Substitutions in a nanobody against a DUF1292 domain-containing protein

The target is a DUF1292 domain-containing protein from Bacillota.

Target sequence: MKEDYGNDFVTIIDDEGNEFELELLDTIDYNGESYAAFLPTDMDEDDPDYGLILLNIVTDENGDELYESIDDDEKLEQVHQMFLTIFEAEADDEE

Starting nanobody (both chains are numbered sequentially): QVQLVESGGGLVQAGDSLRLACAASGITRLISRTGWFRQAPGKEREYIARINTYTGSAYYADSVKGRYTISRDNAKNTAYLQMNSLKPEDTANYYCAAGKIGGLYLSADEFDYWGQGTQVTVSS

A model of the two together, with the target as the first chain:
């Protein structure tokens, strides 16, 4: 039996009202904070803007999840490395 | 923290070529893309080119397409802008900029780090 664990798609609206449809790749919890990794869905890798999108997941007072930029450069580098390690392990498992 | 330093500007004649460099230092693994902008006196800043650090894919504004080439030396953490067939209209202060990994598209949150600019003056 083949099981297809589908990708989740999320629409994010920034502070300027721009909409982005993103493919959720994975989430992690680290030091009491949560982060998500995405790929854009409206471009391919030949687009000069293509790349991994990394956001902090926060919860507002209504219980709704929001996505925020990771502004701290050291944290961003750490989160990026954590996701790269996860993705490398996942690629090895597919053999 | 990332710092960007432009070089290679100067005074040239119409029809000349010039090569600008944008050297990056600091936590340069954070840079996913590098771009070039220019601003002439009394005009709005114009976005002219960018290059993806990982794929090498490039974008050019119509005003410079065919005359300018952006490239990158990842080992030196340096982006280059080769400008050919320069015109007096290309006279401007040229800025390099870099975007962090993980950011949304350029039109929404374009660039996180900026150089101080290098002047290019093209005389007729």
């Amino acid at each position: 039996m083949k099981e297809d664990y589908g990708n989740d798609f999320v629409t994010i609206i920034d502070d300027e009202g721009n909409e982005f449809e993103l493919e959720l790749l994975d989430t992690i919890d680290y030091n009491g904070e949560s982060y998500a990794a995405f790929l854009p869905t409206d471009m391919d890798e030949d687009d000069p803007d293509y790349g991994l999108i990394l956001l902090n997941i926060v919860t507002d007072e209504n219980g709704d999840e929001l996505y925020e930029s990771i502004d701290d450069d050291e944290k961003l580098e750490q989160v990026h490395q954590m996701f790269l390690t996860i993705f490398e392990a996942e690629a090895d498992d597919e053999e | 923290q990332v710092q960007l330093v432009e070089s290679g500007g100067g005074l040239v004649q119409a029809g000349d070529s010039l090569r600008l460099a944008c050297a990056a230092s600091g936590i340069t693994r954070l840079i996913s893309r590098t771009g070039w902008f220019r601003q002439a006196p009394g005009k709005e800043r114009e976005y002219i080119a960018r290059i993806n650090t990982y794929t090498g894919s490039a974008y050019y504004a119509d005003s410079v397409k065919g005359r300018y080439t952006i490239s990158r030396d990842n080992a030196k953490n340096t982006a280059y802008l080769q400008m050919n067939s320069l015109k007096p209209e290309d006279t401007a202060n040229y800025y390099c900029a870099a975007g962090k990994i993980g950011g949304l598209y350029l039109s929404a949150d374009e660039f996180d780090y900026w150089g101080q600019g290098t002047q290019v003056t093209v005389s007729s």

All structures and changes in binding described here come from computation, not from measurement.

The first mutant carries K100L and I101F in the nanobody's CDR3, and predicted affinity falls sharply. In the starting design, K100 forms a salt bridge with target D73 and a hydrogen bond to the backbone of D71, while I101 lies against target L76 and H80. Leucine can make neither polar contact, and phenylalanine needs more room than isoleucine. The mutant cannot be placed reliably, and either substitution could be responsible.

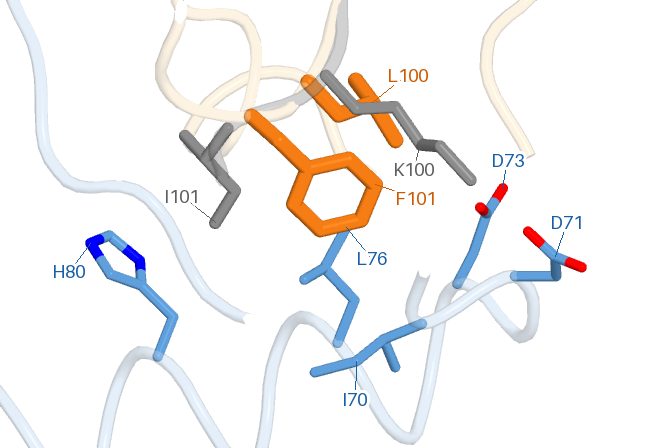
K100L and I101F laid onto the earlier pose near target D71, D73, L76 and H80, with old side chains gray, new ones orange and target residues blue. Each close-up shows one of several predicted models, with close polar atoms joined by dashes; only those that persist from model to model count as bonds in the text.

L30A in CDR1, with Y105N in CDR3, is predicted to bind far more weakly. L30 rests on a target helix at D73, L76 and E77, whereas Y105 only grazes target F20. The mutant's position is uncertain. Shrinking the leucine seems the likelier cause, although the pair does not isolate it.

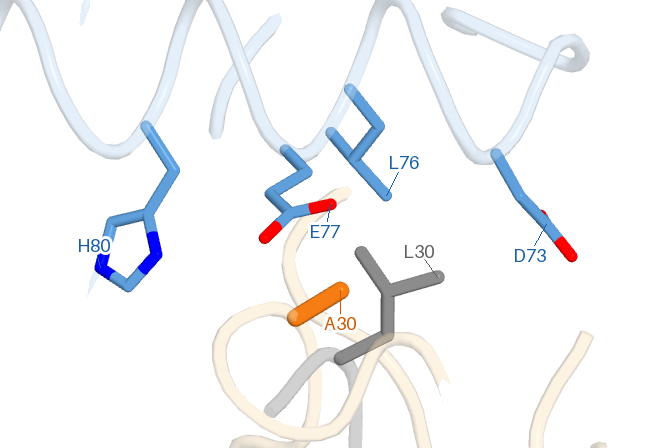
L30A beside target D73, L76, E77 and H80.

Y59N in CDR2 is predicted to be advantageous. The tyrosine hardly reaches target P48, but the smaller asparagine settles against it. Nanobody R50 also gains a salt bridge with target D47, while K100 loses its hydrogen bond to the D71 backbone. Removing the ring may let CDR2 fit this acidic loop more closely. This mutant becomes the incumbent, the best design so far and the basis for further substitutions.

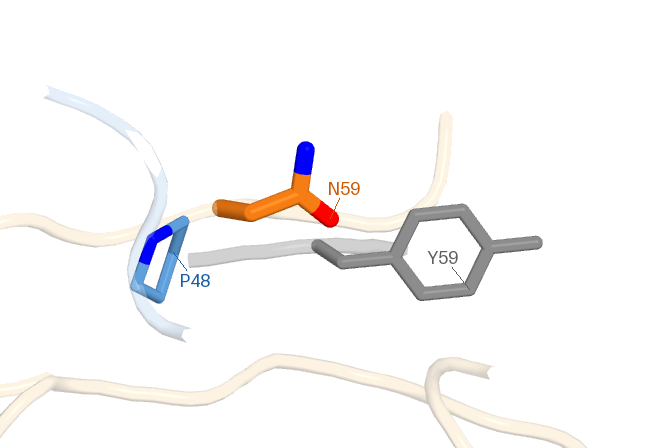
Y59N beside target P48.

Combining L30K and R33S in CDR1 with G102T and L104Y in CDR3 is predicted to be severely damaging. In the incumbent, L30 covers the target helix, R33 forms a salt bridge with target D49, and L104 sits on target F20, L22 and I53. G102 makes backbone-to-backbone hydrogen bonds with target L52 and L54. With all these altered and no dependable binding mode left, the loss cannot be assigned to one change.

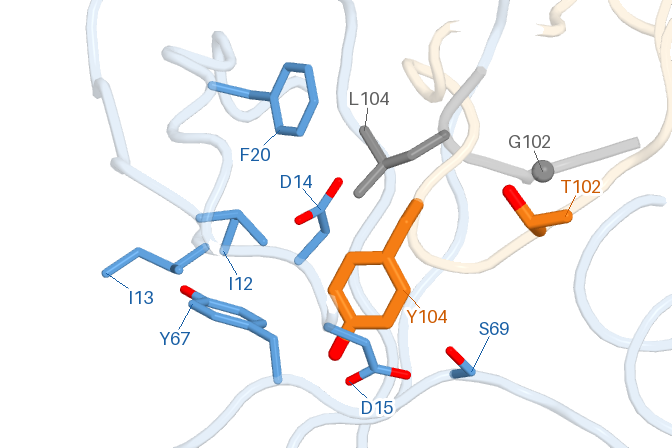
L104Y and G102T with target I12, D14, F20 and Y67.

With N52R alone in CDR2, predicted affinity drops steeply. N52 touches target P48 and hydrogen-bonds to the backbones of P48 and Y50. Arginine might seem suited to so acidic a loop, yet the mutant has no convincing placement. The site probably needs a short amide that meets the backbone at the right distance, and extra charge does not make up for it.

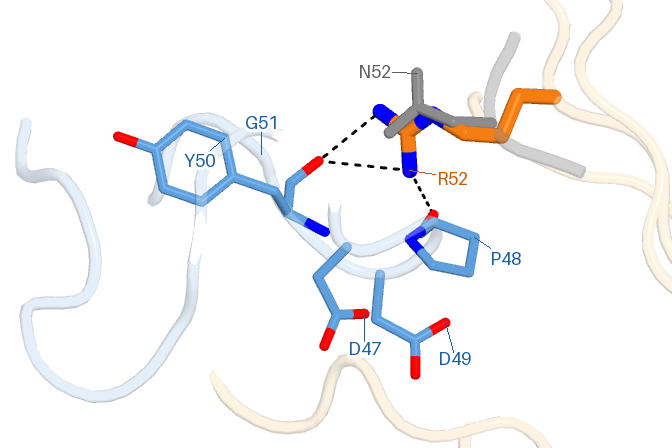
N52R beside target D47, P48, D49 and Y50.

The CDR3 pair I101Q and L106Y is predicted to bind worse. Q101 keeps contact with target H80 and adds a hydrogen bond to the L52 backbone, but gives up L76. Y106 retains target F20, reaches N18 and hydrogen-bonds to E16. Elsewhere, nanobody R50 loses its salt bridge with target D47. The new hydrogen bonds may not repay the lost nonpolar and ionic contacts.

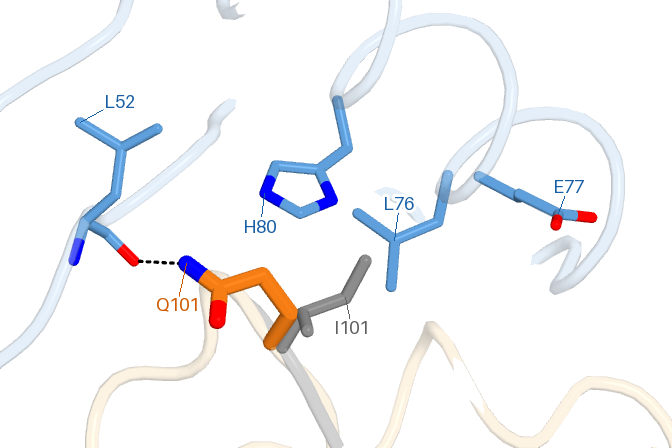
I101Q among target L52, L76, E77 and H80.

A mutant with T53G and A58T in CDR2 and L104I and Y105R in CDR3 is predicted to bind much worse. Positions 53 and 58 have little or no target contact before or after. I104 keeps target F20 and I53 but misses L22, and R105 only skims target D49, where the tyrosine lay firmly. The bridge from nanobody R50 to target D47 also goes. These modest losses do not clearly explain so large a fall.

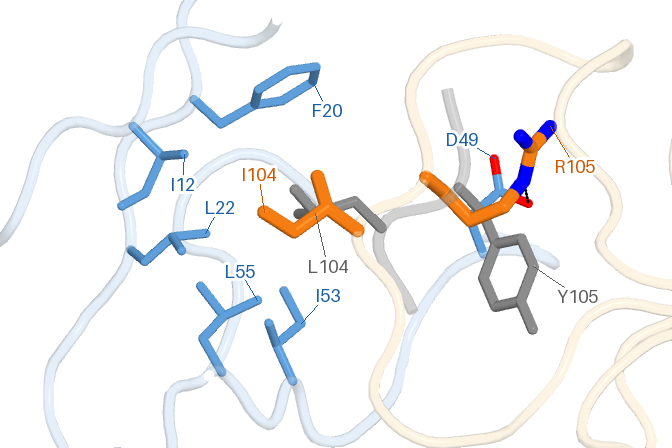
L104I and Y105R with target F20, L22, D49 and I53.

G102P in CDR3 is predicted to be highly damaging on its own. The glycine pairs its backbone with target L52 and L54, much as neighboring strands do. Proline has no amide hydrogen to donate and restricts the backbone's shape, which probably breaks the pairing. No reliable complex emerges.

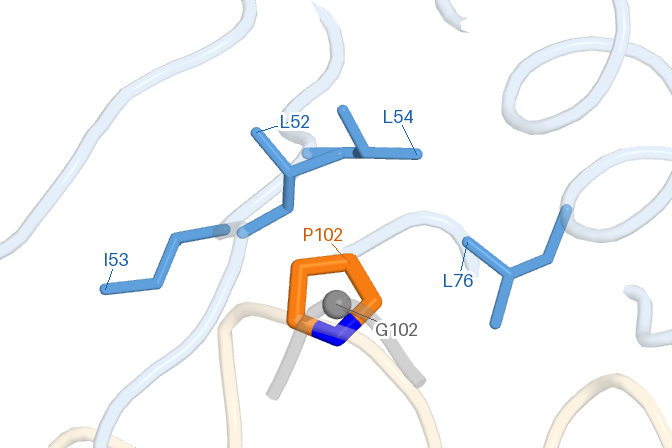
G102P beside target L52, I53, L54 and L76.

Together, S57N in CDR2 and L104F, L106F and Y113W in CDR3 leave predicted affinity about unchanged. F104 extends the leucine's contacts to target I12 and L55, and F106 stays on F20. N57 hydrogen-bonds to the backbone of target E45 instead of D46. However, W113 and nanobody Q1 lose hydrogen bonds to target D73, and G102 loses its bond to target L52. Gains and losses may cancel, and the incumbent stays.

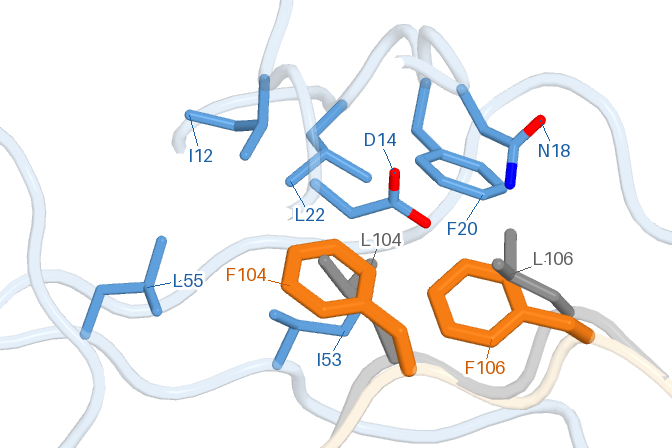
L104F and L106F with target I12, F20, L22, I53 and L55.

For N52F with I101H, the prediction is far weaker binding. Phenylalanine cannot reproduce the asparagine's hydrogen bonds to target P48 and Y50, and histidine puts a polar ring where isoleucine met target L76 and H80. Both are plausible liabilities, but the mutant's placement is too uncertain to separate them.

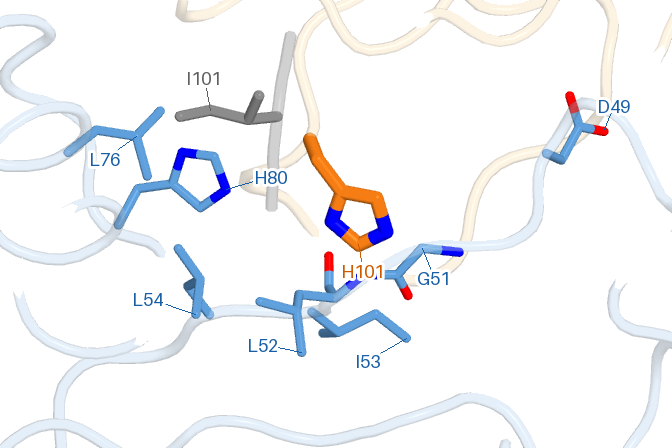
I101H laid onto the earlier pose near target L52, L54, L76 and H80.

S57I, N59Y, L104F and L106Y together lower predicted affinity. I57 touches target D46 and P48 but lacks the serine's hydrogen bond to the D46 backbone. The restored Y59 again scarcely meets P48, and nanobody R50 loses target D47 and P48, consistent with the earlier benefit of Y59N. F104 gains target I12 and L55 at the expense of L22 and I53, while Y106 leaves F20.

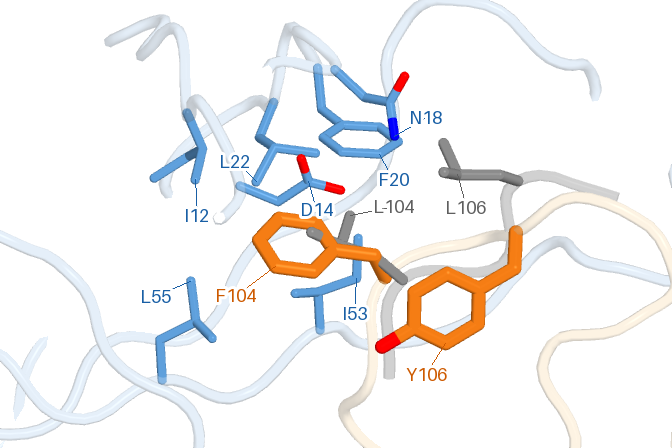
L104F and L106Y with target I12, F20, L22, I53 and L55.

The combination of I27N in CDR1, N52W and N59L in CDR2 and G103W in CDR3 is predicted to bind far worse. I27 and G103 make only marginal contacts in the incumbent, while N52 and N59 both lie against target P48. Tryptophan at 52 would remove the amide that holds the target backbone, making it a reasonable suspect, but no trustworthy complex is available to check.

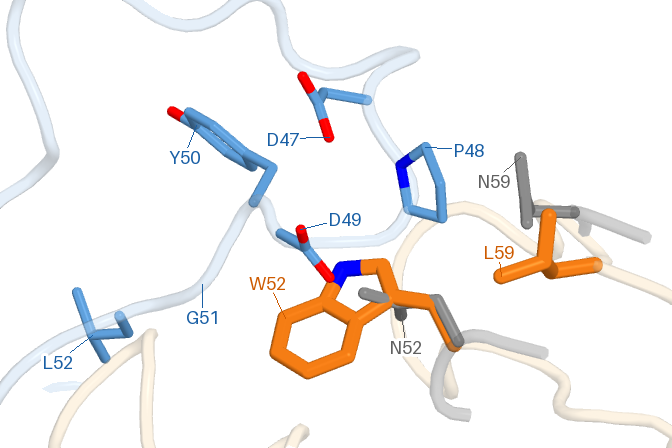
N52W and N59L beside target D47, P48, D49 and Y50.

With G103R and A108F in CDR3, predicted affinity rises. R103 brushes target L52 and I53 just as the glycine did, F108 gains only a faint contact with target D49, and nanobody L104 loses target L22. The contacts do not explain the gain, although added positive charge may suit this acidic target. Both substitutions pass into the new incumbent.

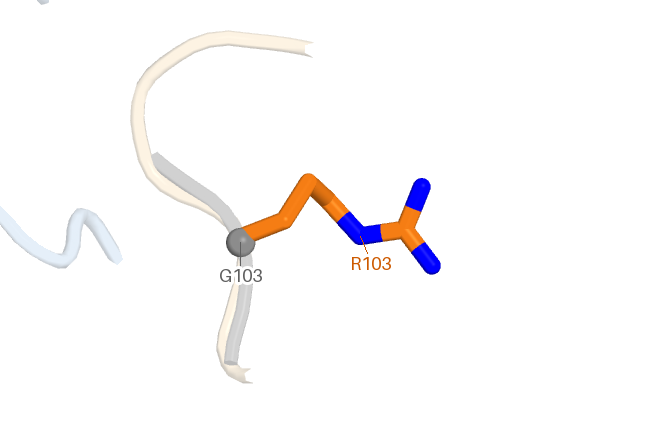
G103R, with no target residue close enough to be drawn.

I101V is predicted to be tolerated, with essentially no change in binding. Valine keeps the contacts with target L76 and H80, suggesting that a slightly smaller branched, nonpolar side chain is enough here. The incumbent keeps its isoleucine.

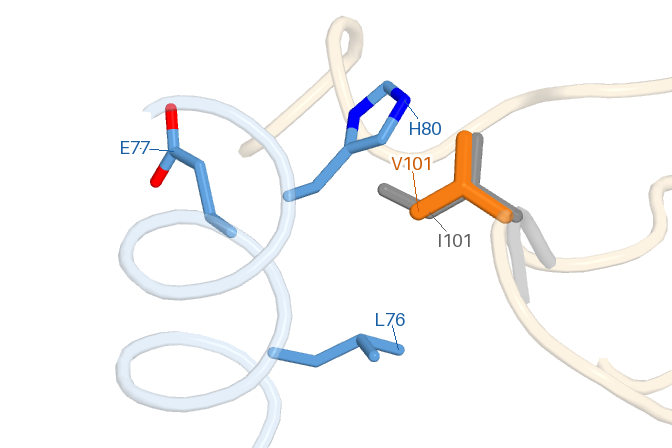
I101V beside target L76, E77 and H80.

A CDR3 mutant combining I101V, Y105R, L106I and Y113L is predicted to bind more tightly. V101 holds the same contacts, I106 adds target N18 to F20, and R105 lightly touches F20. L113 gives up the hydrogen bond to target D73, which therefore appears dispensable. Nanobody R103 now hydrogen-bonds to the backbone of target I70, and L104 regains target L22. The loop may be better seated overall, but no single substitution can be credited. All four are carried forward in the new incumbent.

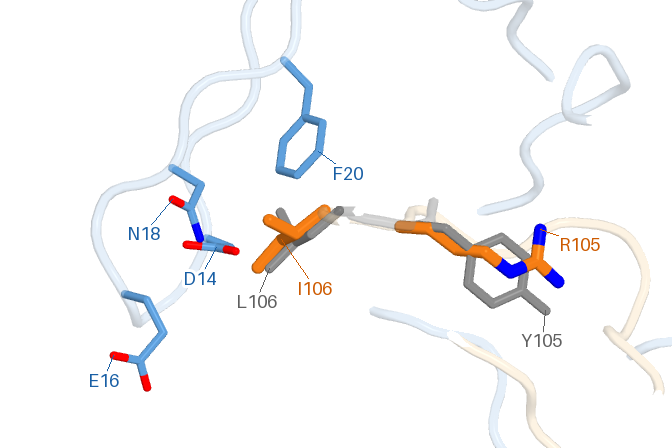
L106I and Y105R near target D14, E16, N18 and F20.

N52M by itself brings a large fall in predicted affinity. Methionine loses the hydrogen bonds to target P48 and Y50 and hardly touches P48. The nanobody shifts, breaking contacts from its S57 to target D46, V101 to L76 and G102 to L52. N52 thus seems to help position CDR3 as well as its own loop.

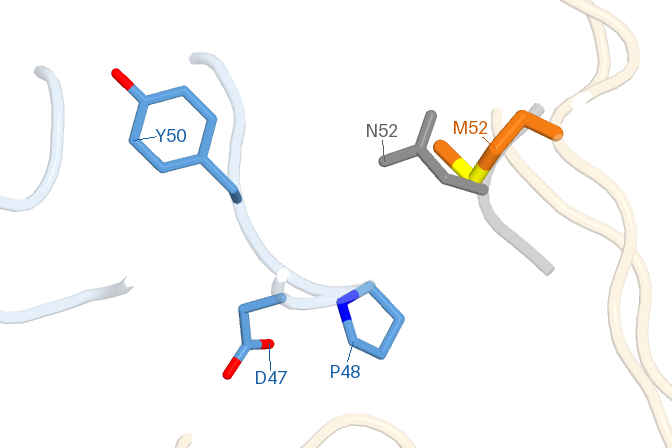
N52M beside target D47, P48 and Y50.

N52S, Y54T and N59S in CDR2, with L104P in CDR3, are predicted to weaken binding greatly. Y54 and N59 touch the target only lightly in this incumbent. Serine may be too short to replace the hydrogen bonds of N52, while proline would constrain CDR3 and cover less of target F20, L22 and I53. With no settled binding mode, these explanations remain tentative.

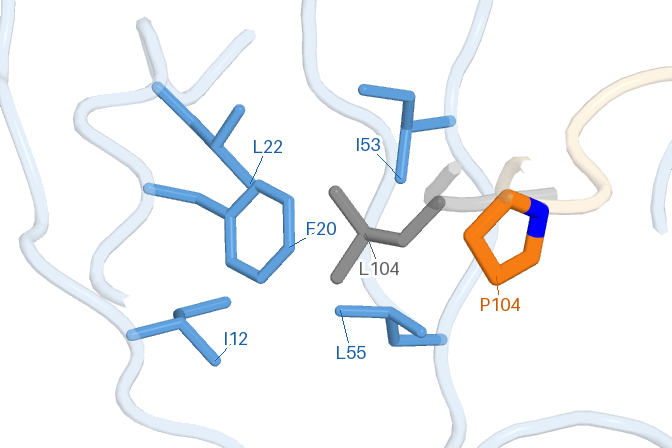
L104P laid onto the earlier pose near target F20, L22 and I53.

Pairing R29Y in CDR1 with N52M is predicted to bind much more weakly. Tyrosine cannot keep the arginine's salt bridge with target E77, and the mutant cannot be positioned with confidence. Since N52M alone already causes a large predicted loss, this says little about position 29.

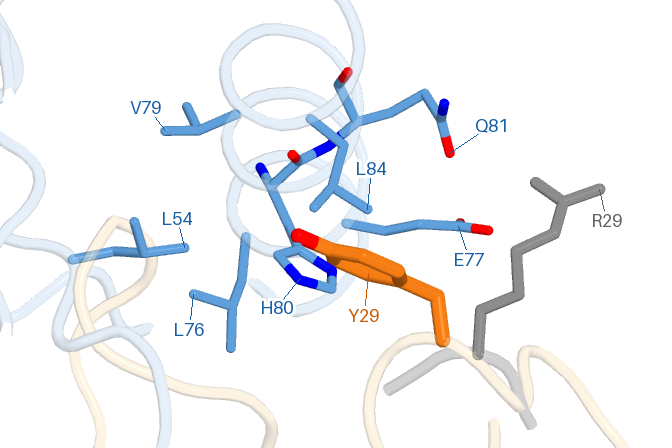
R29Y laid onto the earlier pose near target L76, E77, H80 and Q81.

The best design overall carries Y59N, I101V, G103R, Y105R, L106I, A108F and Y113L. It is predicted to bind far better than the starting nanobody, with a confidently modelled interface.

Final sequence: QVQLVESGGGLVQAGDSLRLACAASGITRLISRTGWFRQAPGKEREYIARINTYTGSANYADSVKGRYTISRDNAKNTAYLQMNSLKPEDTANYYCAAGKVGRLRISFDEFDLWGQGTQVTVSS

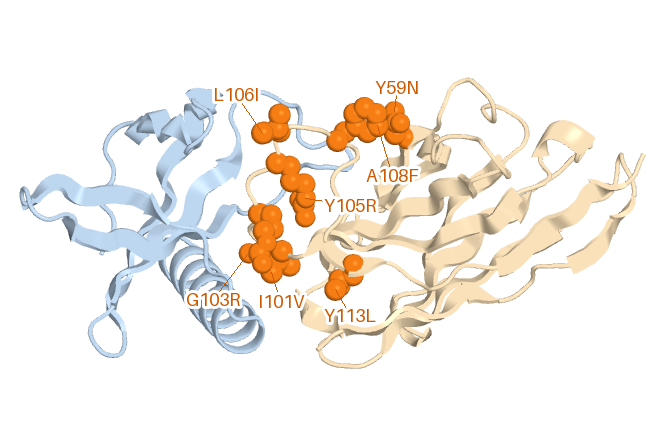
The final complex, with the target pale blue, the nanobody pale orange and side chains that differ from the start shown as orange spheres.

The predictions favor a binder that holds this target's backbone in two places, with N52 bonded to target P48 and Y50, and G102 paired with target L52 and L54. Every mutant replacing either is predicted to be far worse, with single substitutions confirming this for arginine or methionine at 52 and proline at 102. Around target P48, asparagine is favored over tyrosine at nanobody position 59, and S57 supplies another backbone hydrogen bond, to target D46.

The favored nonpolar contacts are L30 and valine or isoleucine at 101 against the target helix around L76, L104 on target F20, L22 and I53, and I106 on target N18 and F20. Phenylalanine at 104 is tolerated in one combination but brings no demonstrated gain. Aromatic or polar residues at 101 appear only in mutants predicted to bind worse, though always alongside other changes.

Positive side chains meet the target's acids, with R29 at E77, R33 and R50 at D49, and K100 at D73, while R103 reaches the target backbone at I70. None of these is tested in isolation. Overall, the predictions favor keeping these contacts and refining the CDR3 side chains around them, while avoiding any charge or bulk that displaces the backbone hydrogen bonds at 52 and 102.